# Designing a nanobody against a bacterial thioesterase domain-containing protein

Our target is a bacterial thioesterase domain-containing protein.

Target sequence: MVFRAPIDLDAINAMSAGNLVGHLGIVITEAGEDWLRGTMPVEPRTHQPFGLLHGGASVVLAETLGSLAGGLSVPDPERQGVVGLEINANHIRSEKTGLVTGTARAVHIGRSTQVWDIRIENARGKLVCVSRLTLAVVTRPA

Starting nanobody, numbered sequentially along the chain: DVQLQESGGGLVQAGGSLRLSCAASGSKYKIYYMGWWRQAPGKEREFVARILITGSTALADSVKGRFTISIDSAENTLALQMNRLKPEDTAVYYCFATTREEYWGQGTQVTVSS

Modelled complex:
């Protein structure tokens, strides 16, 4: 089990109010034993100037999924969290409308670092973006 | 498997109001996004408004302040209240919904006369 506790999707999505995640319409939709899934609308606020899904918006979806999954995977979530170190992405297919769906899966869950693979697909299951996120595990003060 | 049925379109004079409805049925999965897109003759289909399962809404800049999107959970019906209609709002309005797949309604004509 990659995740350390039962996942409350309503609580996770409530944290998106009033910030970038909620502004882009990102919704966390499903979680499995070792993966986290979410959607983002393809609409004017996520478009680039020619009316196609902005590659950067895809990266926000990827970072959001990987960071949430990473935070859910730390051994002691009351004392530990994650912060992003690096994200990369390759944009494979353009989209104009609808939703894209991202799925984050762990590549490495270490004591100090984590690596997450995020694949974003359109509604027909075709790859839109592939991304890798590196997170640092950090300890919060008591 | 999701079936979308639009209603409420018609002919209206500029400055008037219409209320579009879209009833969704047949879904085995949660609907994460419902909304409206429109297409005028000779133009590309354009975004109008949407509501997410979280309750978050977004509207196109051209309709902000005039249109309101809502969902009636008791009737499981998406609504678009269109006020202060302009001739530029003339289009076929399509209901749009997603689960794991995308679904489009057949469209309802809105015509705004000057």
């Amino acid at each position: 089990m990659v995740f350390r506790a039962p996942i409350d999707l309503d609580a996770i999505n409530a944290m998106s109010a009033g910030n970038l995640v909620g502004h882009l319409g990102i919704v966390i939709t499903e979680a499995g034993e070792d993966w986290l899934r979410g959607t983002m609308p393809v609409e004017p606020r996520t478009h680039q100037p020619f009316g196609l899904l902005h590659g950067g918006a895809s990266v926000v979806l990827a970072e959001t999924l990987g960071s949430l999954a990473g935070g859910l995977s730390v051994p002691d979530p009351e004392r530990q969290g994650v912060v992003g170190l690096e994200i990369n992405a390759n944009h494979i297919r353009s989209e104009k409308t609808g939703l894209v769906t991202g799925t984050a899966r762990a590549v490495h869950i270490g004591r100090s670092t984590q690596v997450w693979d995020i694949r974003i697909e359109n509604a027909r299951g075709k790859l839109v973006c592939v991304s890798r996120l590196t997170l640092a595990v950090v300890t919060r003060p008591a | 498997d999701v079936q979308l049925q639009e209603s409420g379109g018609g002919l209206v004079q500029a400055g008037g109001s219409l209320r579009l409805s879209c009833a969704a049925s047949g879904s085995k999965y949660k609907i994460y996004y419902m909304g409206w897109w429109r297409q005028a003759p000779g133009k590309e289909r354009e975004f109008v408004a949407r509501i997410l399962i979280t309750g978050s809404t977004a509207l196109a800049d051209s309709v902000k302040g005039r249109f309101t999107i809502s969902i009636d959970s008791a009737e499981n019906t998406l609504a678009l209240q269109m006020n202060r209609l302009k001739p530029e709002d003339t289009a076929v309005y399509y209901c749009f919904a997603t689960t794991r797949e995308e679904y489009w309604g057949q469209g309802t004509q809105v015509t705004v006369s000057s």

Every structure and binding effect we discuss is computed, and none is measured.

## 1. I53M and R100K

We begin with two mutations, I53M in CDR2 and R100K in CDR3. The binder's I53 only grazes the target's V27, while R100 forms a salt bridge with the target's E30.

Basically, the pair pushes predicted binding sharply downward, so the starting nanobody remains our working design. The candidate cannot be placed reliably on the target, which leaves us no new contacts to read and no way to separate the two effects.

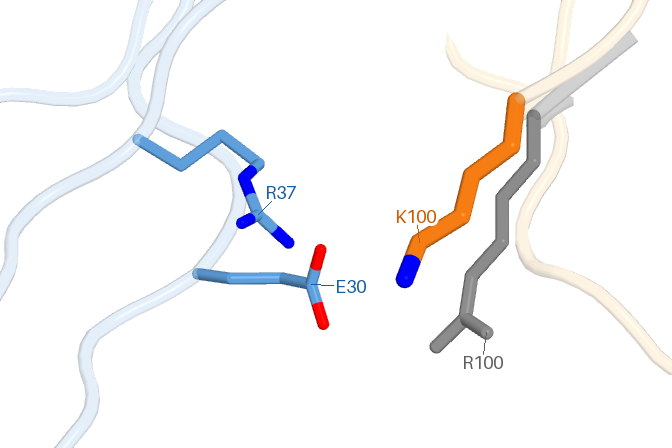
R100K near target E30 and R37, overlaid on the earlier pose, with the old side chain gray, the new one orange and target residues blue. Dashes in these pictures mark polar contacts in a single prediction; a bond that most other predictions lack is treated as absent in the text.

## 2. R50Q and E101F

Now take R50Q in CDR2 with E101F in CDR3. R50 lies against the target's E43 and forms a salt bridge with it, despite the like charge of target R45 nearby. E101 just brushes target A123.

Seemingly, this candidate's predicted affinity is far lower than the working design's, and we set it aside. Its position on the target is uncertain. Glutamine cannot supply a salt bridge, which may matter, but the phenylalanine could also contribute.

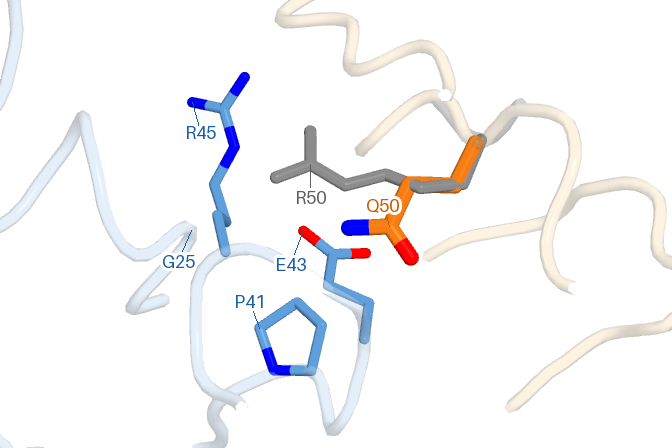
R50Q overlaid on the earlier pose, with target G25, P41, E43 and R45.

## 3. L52Y and R100Q

Here L52Y in CDR2 accompanies R100Q. The leucine nestles against the target's G25, V27 and P41, and the arginine pairs with its E30.

The combination appears to impair predicted binding severely, and we keep neither mutation. No dependable binding mode emerges. Tyrosine might crowd the leucine's hydrophobic patch, and glutamine removes the charge facing E30, so either is a plausible cause.

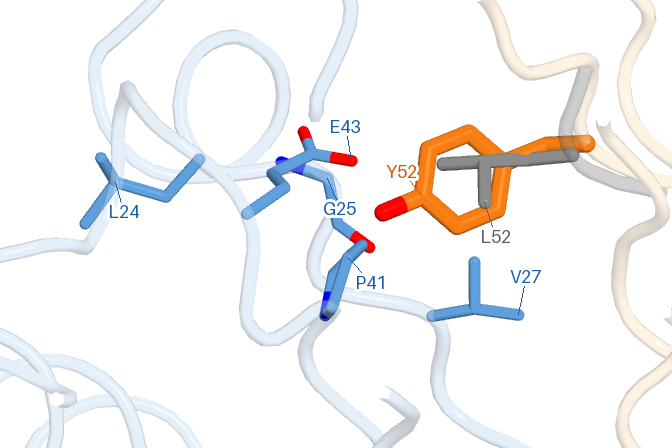
L52Y overlaid on the earlier pose, among target L24, G25, V27, P41 and E43.

## 4. R50N

This candidate carries R50N alone, replacing the arginine that pairs with target E43.

Basically, R50N sends predicted binding steeply downward, and the working design stands. We get no trustworthy complex, but this time we can attribute the loss to one position. Asparagine is short and neutral, so the likely explanation is that it gives up both arginine's reach and its attraction to E43.

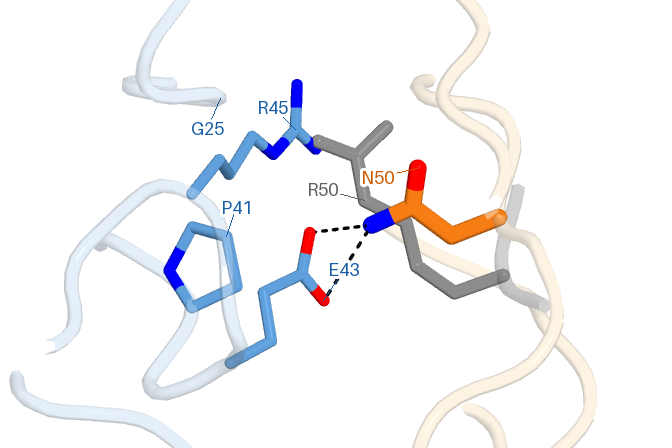
R50N with target G25, P41, E43 and R45.

## 5. Y33F and E101L

Next come Y33F in CDR1 and E101L in CDR3. Y33 rests against the target's P41 and L99, while E101 has only its faint contact with target A123.

Seemingly, the computed affinity is much lower than the working design's, so we move on without them. The placement is again unresolved. One mutation removes a hydroxyl and the other a charge, and this candidate cannot tell us which matters.

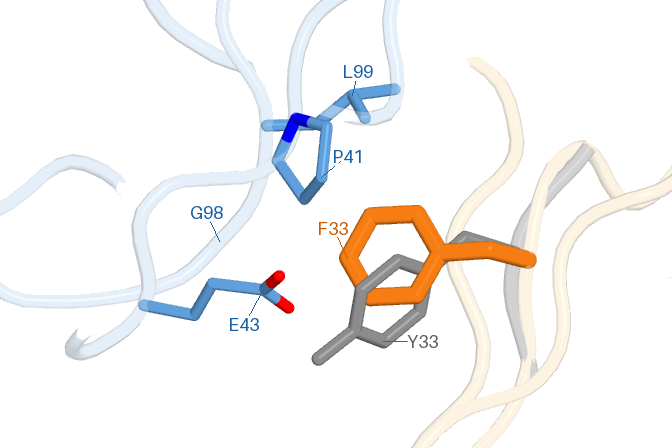
Y33F with target P41, E43, G98 and L99.

## 6. S56Y

S56Y puts a large aromatic side chain in CDR2, where the serine makes only glancing contact with the target's G22.

S56Y appears to impair predicted binding, plainly though less drastically than the earlier candidates, and we drop it. Without a reliable complex, we can only suggest that this edge of the interface has little room for a ring.

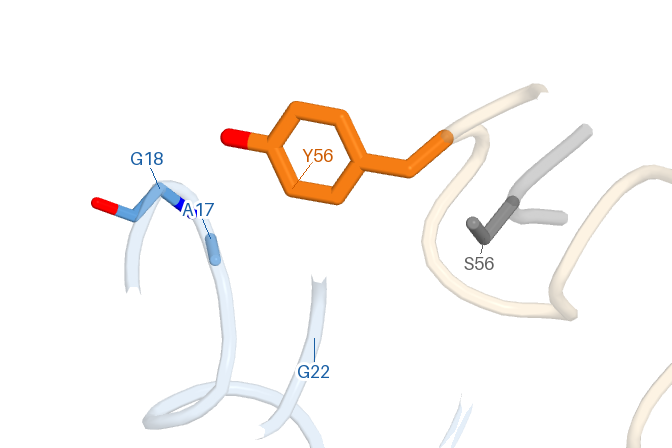
S56Y with target A17, G18 and G22.

## 7. Y33W and R50K

Now consider Y33W with R50K. The tyrosine contacts target P41 and L99, and the arginine makes the salt bridge to target E43.

Basically, these mutations drive predicted binding far downward, and neither is retained. The candidate finds no convincing position on the target. Both keep their chemical class, but tryptophan is bulkier, and lysine lacks arginine's broad, flat charged group. Shape may therefore matter at one or both sites.

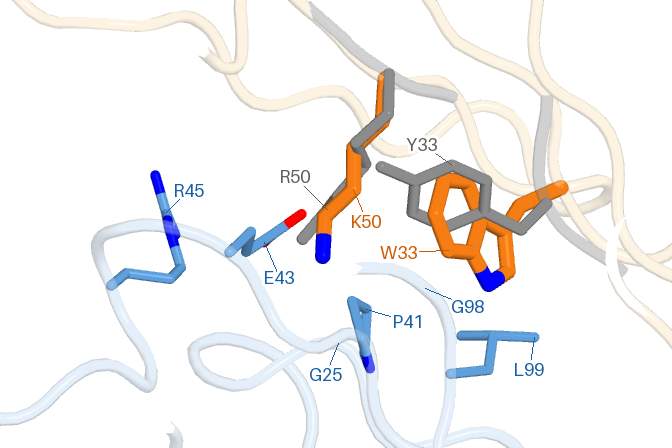
Y33W and R50K overlaid on the earlier pose, with target G25, P41, E43, R45, G98 and L99.

## 8. A58Y

A58Y enlarges a CDR2 alanine that lightly touches the target's E43 and R45.

Seemingly, the variant's predicted affinity is lower than the working design's, so alanine stays. The modelled complex is too uncertain to interpret. A ring here might crowd E43, which the binder's R50 also contacts.

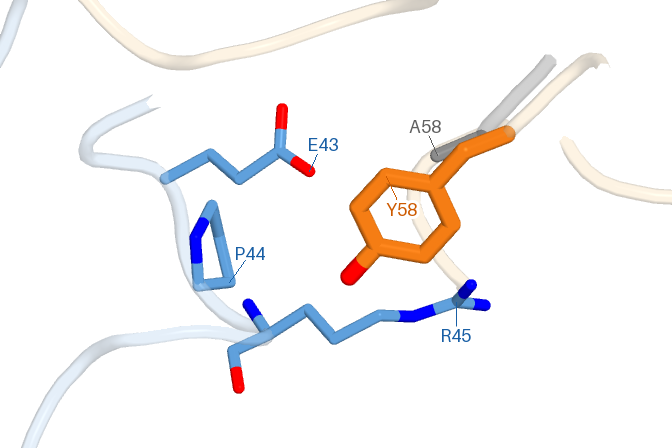
A58Y with target E43, P44 and R45.

## 9. F96R and R100Y

Both F96R and R100Y fall in CDR3. F96 sits against the target's G98, and R100 pairs with its E30.

Together they appear to impair predicted binding heavily, and the working design is unchanged. We have no credible new contacts to inspect. A charge replaces a hydrophobic side chain at 96 while the salt bridge partner disappears at 100, and either could be costly.

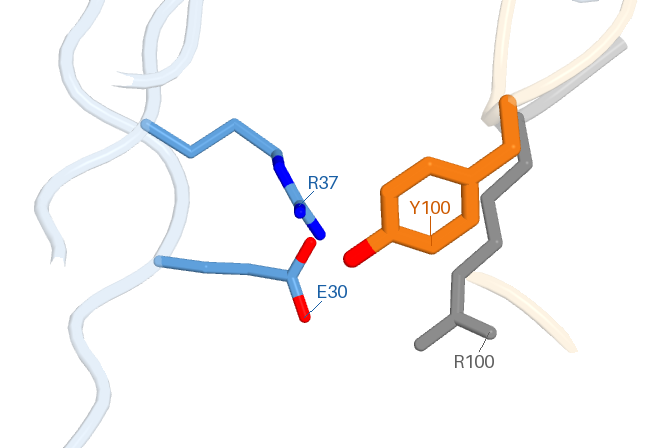
R100Y overlaid on the earlier pose, with target E30 and R37.

## 10. A58H and F96T

This time we have A58H with F96T. The alanine skims target E43 and R45, and the phenylalanine lies against target G98.

Basically, the pair pulls predicted binding a long way down, and we discard it. Its binding mode is undetermined. Histidine may be too bulky at 58, as we suspect of tyrosine, or threonine may be too small and polar at 96.

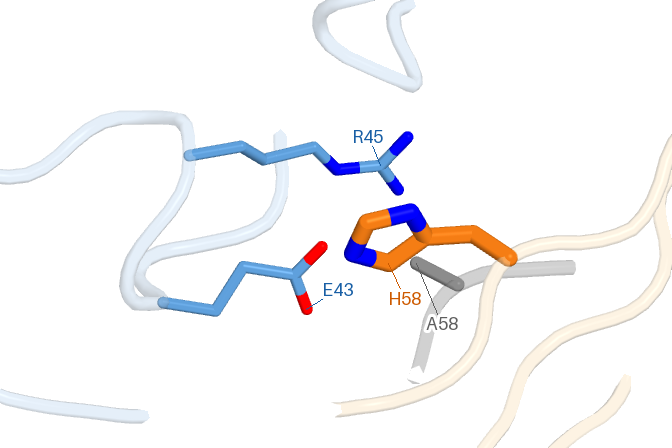
A58H with target E43 and R45.

## 11. T98Y and R100K

Staying in CDR3, we combine T98Y with R100K. T98 contacts the target's L99, and R100 makes the salt bridge to its E30.

Seemingly, the predicted affinity is far higher than the working design's, and this candidate takes its place.

Y98 lies against target T39 and L99 and forms a hydrogen bond with T101, while K100 only grazes E30. Elsewhere, the binder's K30 gains a salt bridge to target D10. Its Y32 gains contact with target V27 and a hydrogen bond to the backbone of T29, although its T54 loses contact with V27.

Tyrosine plausibly suits this stretch of strand because its ring covers nonpolar surface while its hydroxyl reaches a polar partner. But neither mutation is tested alone, so the credit belongs to the pair.

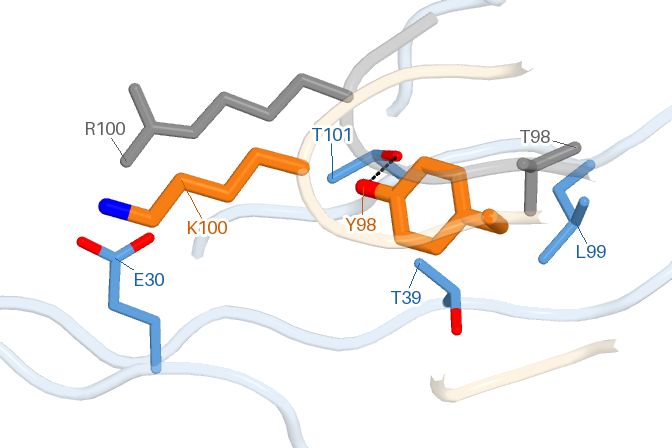
T98Y and R100K with target E30, T39, L99 and T101.

## 12. A58Y and Y98E

On this new background we try A58Y with Y98E. A58 is marginally in contact with target E43 and R45. Y98 covers target T39 and L99 and hydrogen-bonds to T101.

The pair appears to impair predicted binding greatly, so we keep the working design. No reliable arrangement emerges. Glutamate probably substitutes poorly for a ring beside a leucine, but A58Y is already unfavorable by itself in the starting design, so we cannot apportion the loss.

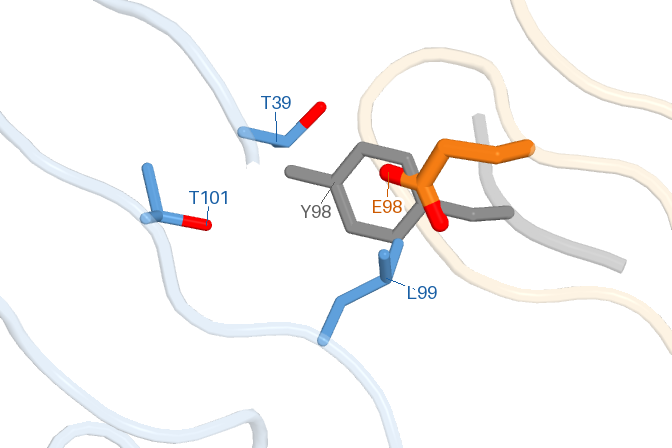
Y98E with target T39, L99 and T101.

## 13. F96I

F96I exchanges an aromatic side chain for a smaller, branched one. In the working design, F96 rests against both G98 and L99 of the target.

Basically, F96I pushes predicted binding upward, a clear gain, and we carry it forward.

Notice that I96 itself makes only light contact with those two residues. The gains are elsewhere: the binder's L52 settles against target V27, K100 against E30, and E102 against L99. Perhaps a smaller side chain that is still hydrophobic lets the surrounding loops sit closer.

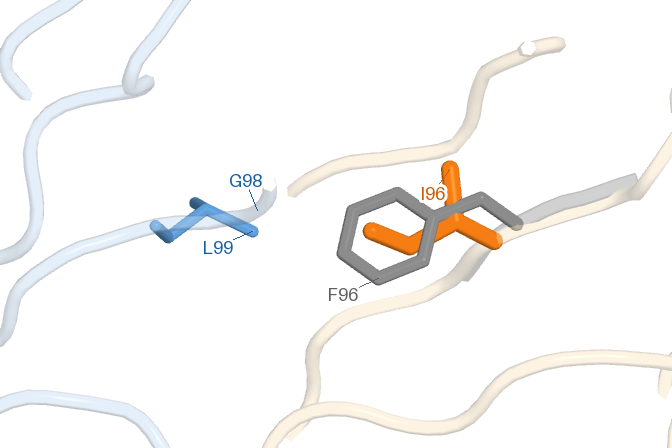
F96I with target G98 and L99.

## 14. Y33F

Now we take Y33F by itself, removing just the hydroxyl from the ring that contacts target P41 and L99.

Seemingly, the predicted affinity is far below the working design's, so tyrosine stays. The candidate has no dependable placement. The hydroxyl evidently matters to the prediction, yet we see no hydrogen bond from Y33 to the target, and the contacts do not explain the loss.

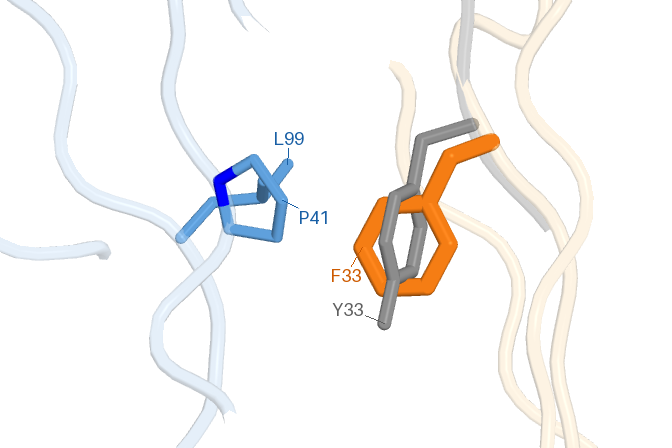
Y33F with target P41 and L99.

## 15. E102M

E102M replaces a CDR3 glutamate that contacts the target's G98, L99 and A123 and hydrogen-bonds to the backbone of L99.

E102M appears to impair predicted binding substantially, and we keep the glutamate.

M102 still touches G98 and L99, but the hydrogen bond and the A123 contact are gone. The binder also loses K30's salt bridge to target D10, Y32's contact with V27 and K100's contact with E30, while its K64 comes near the like-charged target R45. The backbone hydrogen bond may be an anchor that holds the wider interface in place.

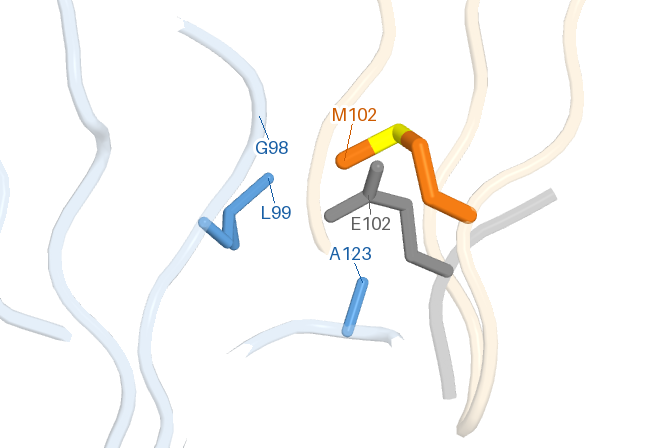
E102M with target G98, L99 and A123.

## What this target wants

Our best design is candidate 13, carrying F96I, T98Y and R100K. It has a confidently modelled interface and is predicted to bind far better than the starting nanobody.

Final sequence: DVQLQESGGGLVQAGGSLRLSCAASGSKYKIYYMGWWRQAPGKEREFVARILITGSTALADSVKGRFTISIDSAENTLALQMNRLKPEDTAVYYCIAYTKEEYWGQGTQVTVSS

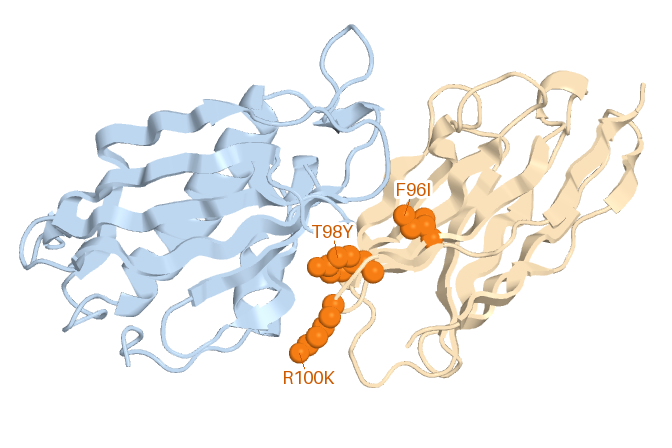
The final complex, with the target pale blue, the binder pale orange and the side chains that differ from the start as orange spheres.

So what do the predictions favor? Around the target's L99, they favor nonpolar contact combined with well-placed hydrogen bonds: binder Y98 reaching target T101, and binder E102 holding the L99 backbone. They also favor tyrosine at binder position 33, against target P41 and L99, and the compact hydrophobic isoleucine over phenylalanine at 96.

Complementary charges surround this patch. The binder's R50 pairs with target E43, K100 with E30, K30 with D10, and E44 with K96. Of these, only R50 is tested alone, and arginine is strongly preferred to asparagine. Binder Y32 and L52 cover the region around target V27, while framework W37 meets target T97 and F47 meets E43 and P44.

The predictions argue against shortening and neutralizing R50, removing Y33's hydroxyl, or trading E102 for methionine. They also favor leaving binder positions 56 and 58 small, since tyrosine lowers predicted binding at both, even though the original residues hardly contact the target.